The target is Ribonuclease P protein component 2 from the DPANN group.

Target sequence: MKKLIPSLRERKRYIAFEIDSEHAFDKSNVIKAVDTSCRNFLGEYGYGKAGVMLVDNAVSSNGKRGVVRVNSKYADLVKVSLMMIKEINNNKVALRNVKTSGMLGKVKVNG

Starting minibinder: QNEEEEEEVERLVAEFKELLRRFKAFSKSLSPGSFNNPEAQRVLRRFVLLIAHTYEEIRDMGGDEIADELDDEFEDALQEIFNRVLQ

The two are predicted to dock like this:
């Protein structure tokens, strides 16, 4: 009757991050930077398995906050990929992880 | 038996601690340019995979609380290292 619950083995994790920069960024540029860094660090094969997706509603209007959904087993690799981002549109940035959770609602911040 | 499971969890926690110590030591040899170097990236990826494996195994054994604590410890270390090395 009971099978392994998929969420225990192929769980999703939500990583909230912030971008430290003097500039604001369009959401599309943030998406590209995250995607490029993840592809570079994980490789194409690992990137495909990681299931990286920037959550549409969680990117702030100034492009300095966002949330990435990822397969749980790849969450730490993606965290590192985010931290390795140094530039967006040739402007210096530093990305840092703020919070990680299996529930999107626990990583979204109103303010 | 319960004793065997507790021993395996303790072994994985000890392995996590040792791997994290080695990772922190490795990170002291890094410069800002190292993270654009494919060889340095490969070593970094290996550490992350090995470290995450320890608490993911604990999680697979039903030790979610312990696994979350180790995951958080690793996250704190990653953020500290990257703040120091990359700006």
């Amino acid at each position: 009757m009971k099978k392994l619950i998929p969420s225990l083995r192929e769980r999703k994790r939500y990583i909230a991050f912030e971008i430290d920069s003097e500039h604001a960024f369009d959401k599309s540029n943030v998406i590209k930077a995250v995607d490029t860094s993840c592809r570079n660090f994980l490789g194409e094969y690992g990137y495909g398995k990681a299931g990286v997706m920037l959550v549409d509603n969680a990117v702030s209007s100034n492009g300095k906050r966002g949330v990435v959904r990822v397969n749980s087993k790849y969450a730490d690799l993606v965290k590192v990929s985010l931290m390795m981002i140094k530039e967006i549109n040739n402007n210096k940035v530093a990305l840092r992880n703020v919070k990680t959770s299996g529930m999107l609602g626990k990583v979204k911040v109103n303010g | 038996q319960n004793e065997e499971e507790e021993e395996e969890v303790e072994r994985l926690v000890a392995e996590f601690k040792e791997l994290l110590r080695r990772f922190k030591a490795f990170s002291k040899s890094l410069s800002p340019g190292s993270f654009n170097n494919p060889e340095a990236q490969r070593v970094l990826r290996r550490f992350v995979l090995l470290i995450a494996h320890t608490y993911e195994e604990i999680r697979d054994m039903g030790g979610d609380e312990i696994a979350d604590e180790l995951d958080d410890e690793f996250e704190d270390a990653l953020q500290e290292i990257f703040n120091r090395v990359l700006q």

Every structure and binding verdict here comes from prediction, not measurement.

Would changing binder Phe82 to Tyr alter binding compared with the starting design, our first baseline? No, predicted binding is essentially the same. The new hydroxyl can hydrogen-bond to the backbone of target Leu95, but the ring leaves target Val80 and Met84. The trade seems even, and Phe82 stays.

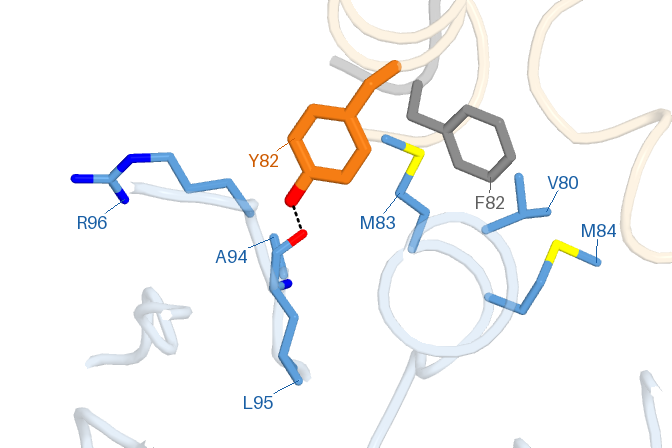
Phe82 to Tyr, with the old side chain gray, the new one orange, and target residues including Met83 and Leu95 blue. Here and below, any dashes link polar atoms that lie close in one sampled model; some don't hold up in repeat predictions, and the text doesn't count them.

Is the variant with Arg45 to Trp, Glu56 to Tyr and Glu75 to His a poorer binder than the baseline? Yes, it is predicted to be far poorer. Arg45 originally holds target Phe41, while Glu75 pairs with target Lys79 and Asn97. The variant cannot be placed reliably, so its new contacts are unknown.

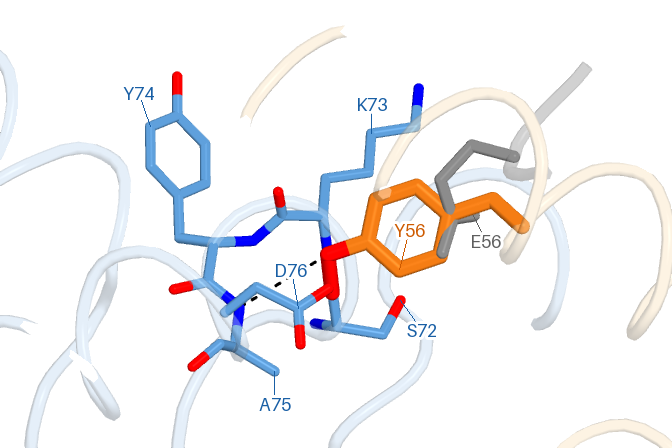
Glu56 to Tyr, with target Ser72 through Asp76.

Does Ile81 to Val rate as positive, negative or null for predicted affinity? Positive, most likely, and this becomes the baseline. Neither side chain touches the target steadily. A salt bridge appears between binder Glu57 and target Lys73, but no contact at the changed position explains the gain.

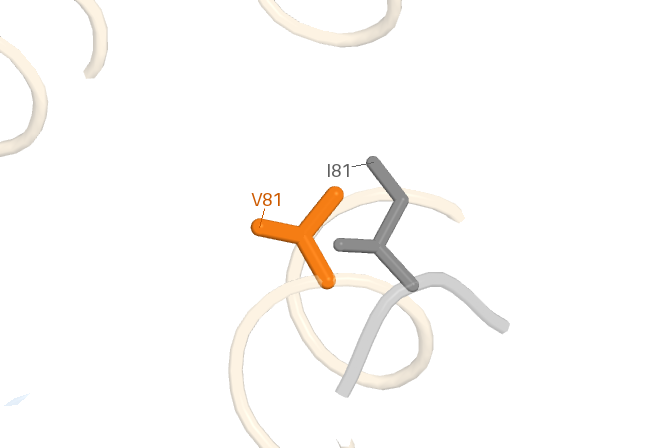
Ile81 to Val, with the old binder overlaid on the new pose and no target residue close enough to show.

Following Phe35 to Ser, Glu56 to Gly and Asp60 to Asn, how does the binder compare with the baseline? It is predicted to bind far worse. Ser35 gives up target Phe41 and Met84, Gly56 leaves target Ser72 and Lys73, and neutral Asn60 loses the salt bridge to target Arg11. The binder shifts, breaking its Tyr55 hydrogen bond to target Asp76.

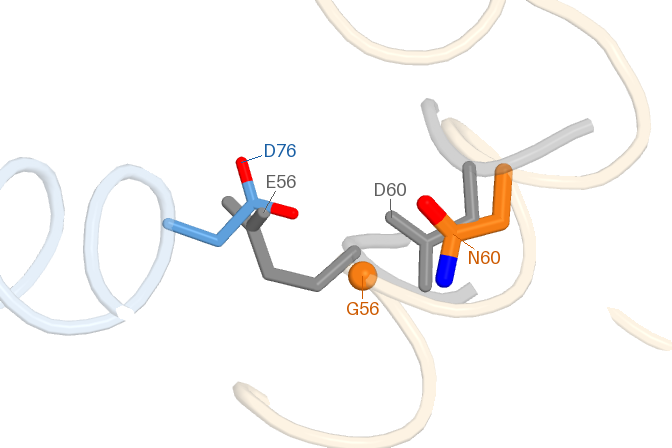
Glu56 to Gly and Asp60 to Asn with target Asp76, the old binder overlaid on the new pose.

How does Glu56 to Trp alone affect the binder? It probably underperforms the baseline, by a large predicted margin. The indole lies against target Arg11 and Ser72 instead of Ser72 and Lys73, and binder Tyr55, Glu57 and Leu78 each lose a contact. A bulky, uncharged ring seems ill suited to this basic patch.

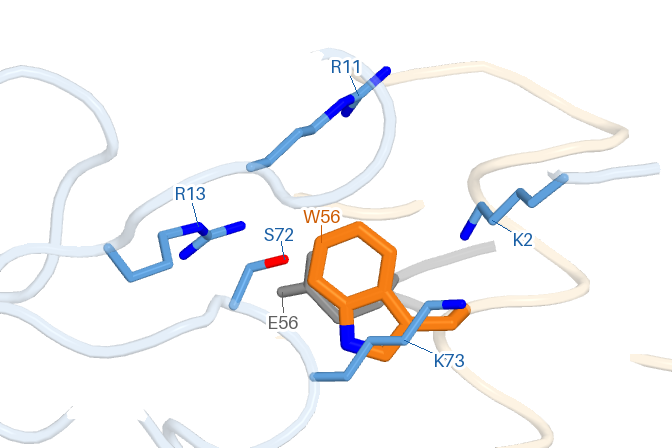
Glu56 to Trp, with target Arg11, Ser72 and Lys73.

Would you expect Phe35 to Val, Val48 to Ser, Glu56 to Arg and Leu86 to Met to help the binder engage? No, they are predicted to hinder it. Val35 loses target Phe41 and Met84, and Arg56 brings positive charge against target Lys73. The binder moves and finds new contacts, but loses polar links to target Arg11, Lys73 and Asp76.

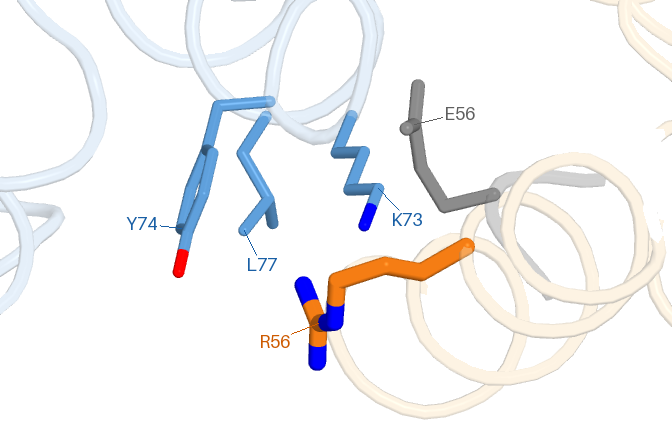
Glu56 to Arg with target Lys73, Tyr74 and Leu77, the old binder overlaid on the new pose.

Would Gln41 to Glu, Arg45 to Val, Arg59 to Gln and Leu78 to Lys leave binding any different? Yes, far weaker in the prediction. Val45 cannot make arginine's hydrogen bond to the backbone of target Phe41. Lys78 pairs with target Asp76, but abandons target Val80 and sits beside the target's positive Lys79. Either could contribute, and the whole binder shifts.

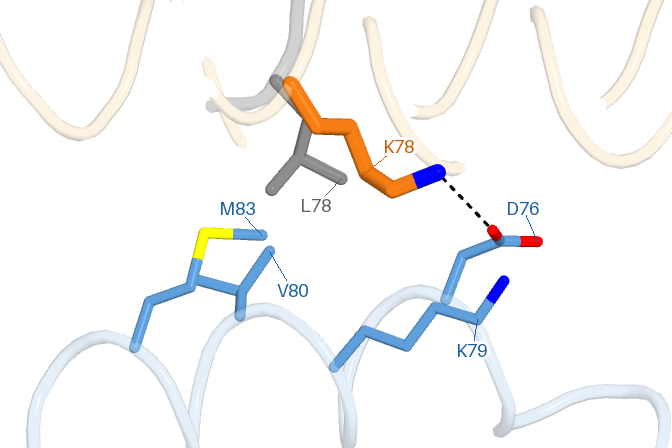
Leu78 to Lys, with target Asp76, Lys79 and Val80.

Is the Phe35 to Met variant a poorer binder than the baseline? No, it is modelled as equivalent, and Phe35 stays. Phenylalanine rests on target Phe41 and Met84, whereas methionine only grazes Met84, suggesting that the ring is not essential.

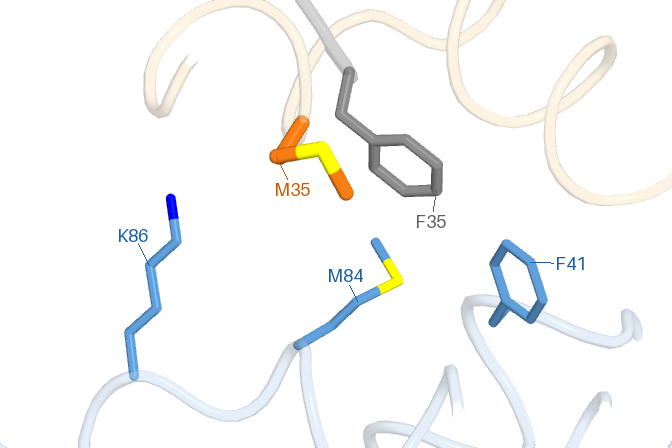
Phe35 to Met, with target Phe41, Met84 and Lys86.

Are His53 to Val, Phe82 to Tyr and Leu86 to Gln positive, negative or null for predicted affinity? Negative, most likely. Position 53 loses target Lys73, position 82 loses target Val80, and Gln86 only brushes the surface where leucine covered target Met83 and Met84. Thinner hydrophobic packing may be responsible.

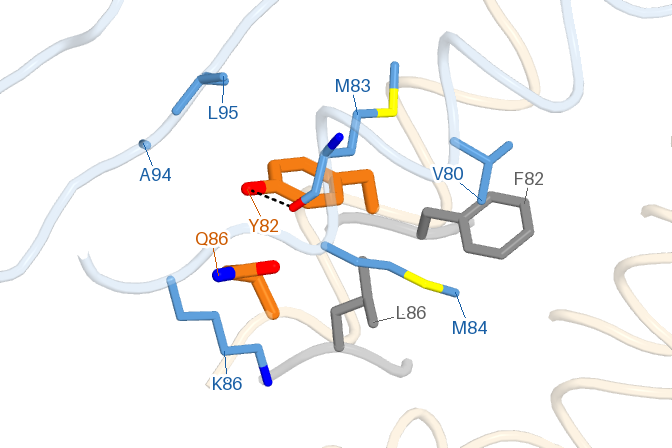
Phe82 to Tyr and Leu86 to Gln, with target Val80, Met83 and Met84.

Following Ala52 to Ser, Glu75 to Asp and Leu86 to His, how does binding compare? It is predicted to be better, and all three changes join the baseline. His86 exchanges leucine's methionine contacts for a hydrogen bond to the backbone of target Met83 and packing against target Ala94. Asp75 keeps the salt bridge to target Lys79, while Ser52 touches only lightly. The histidine is a plausible contributor, but its effect is not isolated.

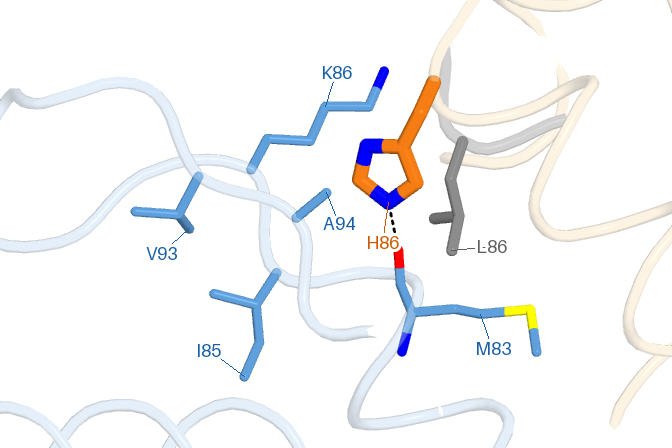
Leu86 to His with target Met83, Lys86 and Ala94, the old binder overlaid on the new pose.

How do Leu19 to Thr, His53 to Val, Asp71 to Glu and Arg84 to Val affect the binder? It probably outperforms the baseline in predicted binding, and all four are kept. Asp71 pairs with target Lys79, while Glu71, one carbon longer, also reaches target Arg13. Val53 meets target Lys73, which His53 had stopped contacting. Positions 19 and 84 stay off the interface.

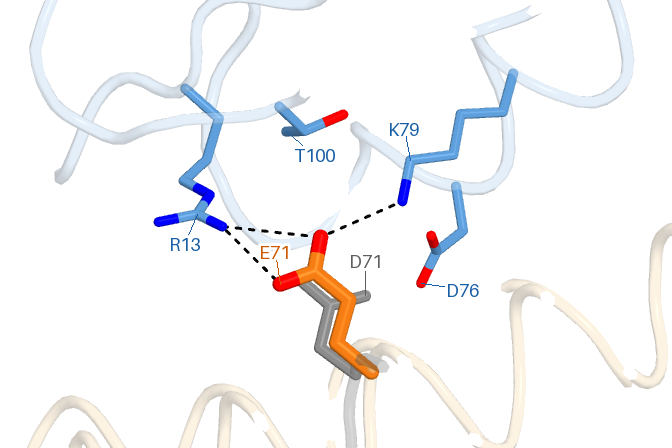
Asp71 to Glu, with target Arg13, Asp76 and Lys79.

Would you expect Phe74 to Leu, Val84 to Lys and His86 to Gln to help? No, modelled binding gets worse. Leu74 still meets target Asp76, and Lys84 makes no lasting contact. Gln86 keeps the backbone hydrogen bond but loses target Lys86 and Ala94, hinting that histidine's ring offers useful packing too.

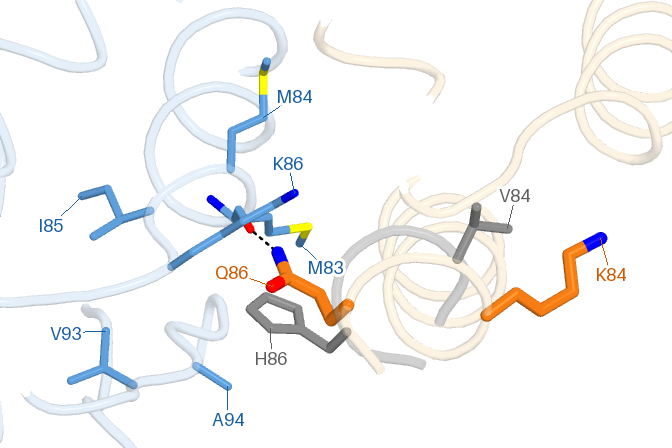
His86 to Gln and Val84 to Lys, with target Met83, Lys86 and Ala94.

Would Ser31 to Val make the binder bind any differently? No, the prediction is essentially unchanged, and Ser31 stays. This loop position makes no stable target contact with either side chain.

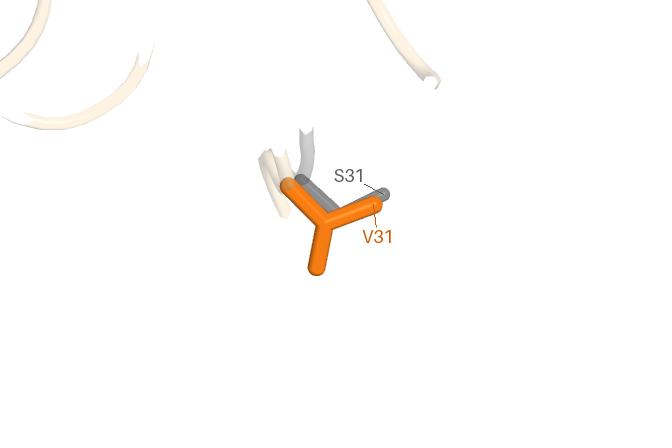
Ser31 to Val, with no target residue near enough to show.

Is the variant with Glu57 to His, Arg59 to Ile, Phe74 to Leu and Phe82 to Leu a poorer binder? Yes, it is predicted to be far poorer. Ile59 loses a backbone hydrogen bond with target Arg11, and Leu82 leaves target Ala94 and Arg96 for Val80. Binder Tyr55 also lets go of target Asp76, so the damage seems widely spread.

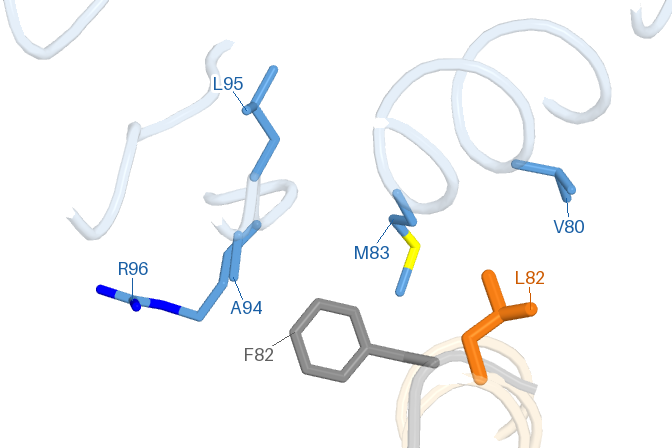
Phe82 to Leu, with target Val80, Met83, Ala94 and Arg96.

Is Glu7 to Lys positive, negative or null for predicted affinity? Null, most likely, and the baseline stands. Neither residue, on the binder's first helix, contacts the target consistently, which probably explains why reversing the charge matters so little.

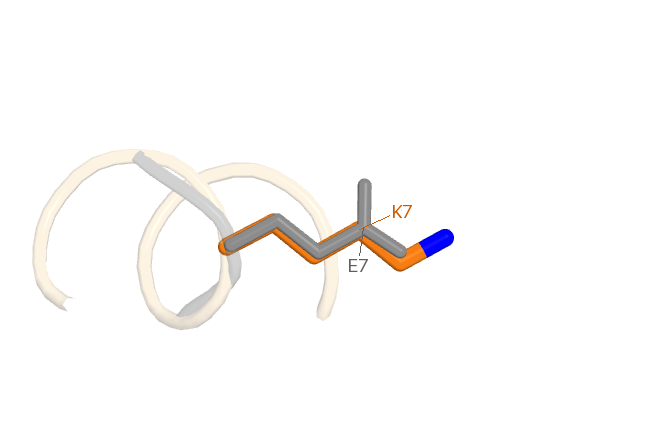
Glu7 to Lys, with no target residue near enough to show.

Following Phe35 to Ile, Gln41 to Asn, Ser52 to Asp and Asp64 to Leu, how does the binder compare? It is predicted to bind worse. In the baseline, Ser52 hydrogen-bonds to target Asp76. Asp52 gains backbone hydrogen bonds and a salt bridge to target Arg13, but puts negative charge beside that same Asp76. The binder shifts, and its Leu49, Val53 and Tyr55 lose contacts, which may outweigh the gains.

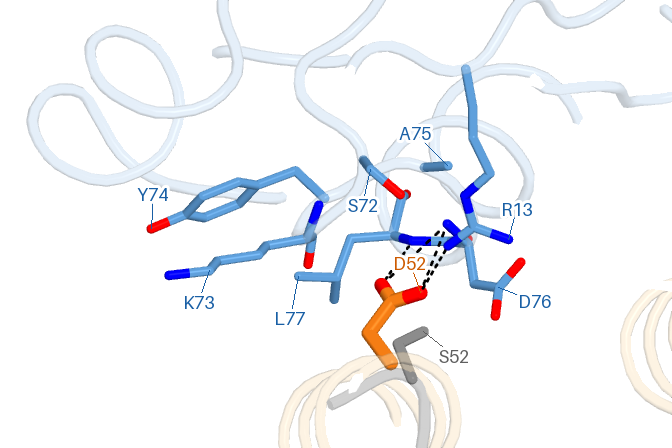
Ser52 to Asp, with target Arg13, Asp76 and Leu77.

What do Gln41 to Phe, Glu71 to Trp, Phe82 to Met and His86 to Gln do to the binder? It probably falls below the baseline in modelled binding. Trp71 hydrogen-bonds to target Asp76 but forfeits the salt bridges to target Arg13 and Lys79. The pose moves, and positions 82 and 86 both lose target Ala94.

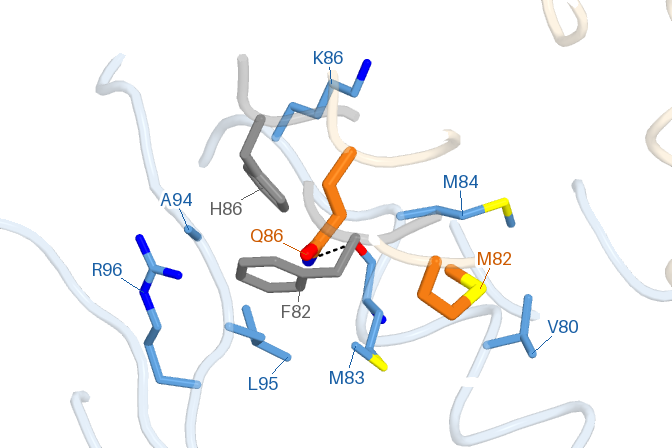
His86 to Gln and Phe82 to Met, with target Val80, Met83 and Ala94.

Would you expect Leu44 to Ile, Leu49 to Glu, Glu71 to Arg and Phe74 to His to help engagement? No, they are expected to hinder it. Ile44 and Glu49 keep their target partners, Phe41 and Leu77, but positive Arg71 loses both salt bridges. His74 gains a hydrogen bond to target Asp76 while binder Tyr55 loses its own.

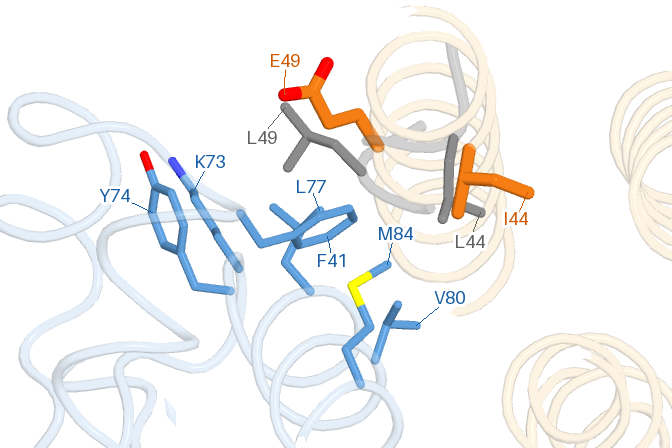
Leu44 to Ile and Leu49 to Glu, with target Phe41 and Leu77.

The best design overall carries Leu19 to Thr, Ala52 to Ser, His53 to Val, Asp71 to Glu, Glu75 to Asp, Ile81 to Val, Arg84 to Val and Leu86 to His. It is predicted to bind far better than the start, with a confidently modelled interface.

Final sequence: QNEEEEEEVERLVAEFKETLRRFKAFSKSLSPGSFNNPEAQRVLRRFVLLISVTYEEIRDMGGDEIADELEDEFDDALQEVFNVVHQ

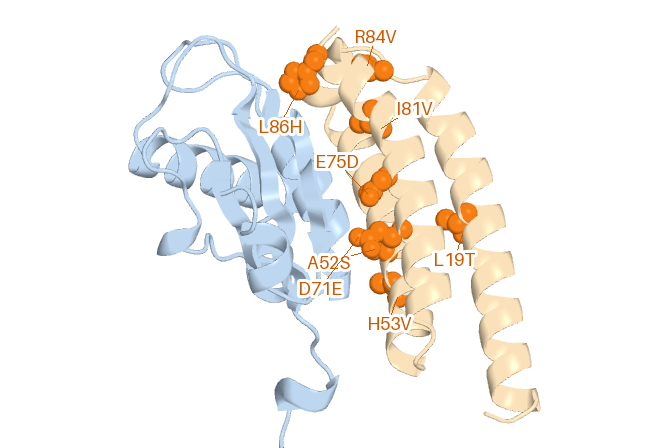
The final complex, with the target pale blue, the binder pale orange and the changed side chains as orange spheres.

The predictions favor a binder whose third and fourth helices cover the target's hydrophobic Phe41, Leu77, Val80 and Met83. Nonpolar binder residues Leu44, Val48, Leu49, Leu78, Val81 and Phe82 do this job, with Phe35 on target Met84. Binder Arg45 and His86 each combine packing with a hydrogen bond to the target's backbone.

Around that patch, they favor acidic binder residues facing basic ones: Glu56 and Asp60 near target Lys73 and Arg11, Glu71 between target Arg13 and Lys79, and Asp75 at that same lysine. Target Asp76 seems best served by the neutral hydroxyls of binder Ser52 and Tyr55, and every variant seen to lose the Tyr55 bond is predicted to bind worse.

On the binder, the predictions argue against a bulky ring at 56, losing the acid at 71, adding charge at 52 or 78, and giving up the rings at 82 and 86. Only the first is shown by a single change, and the rest are inferred from combinations.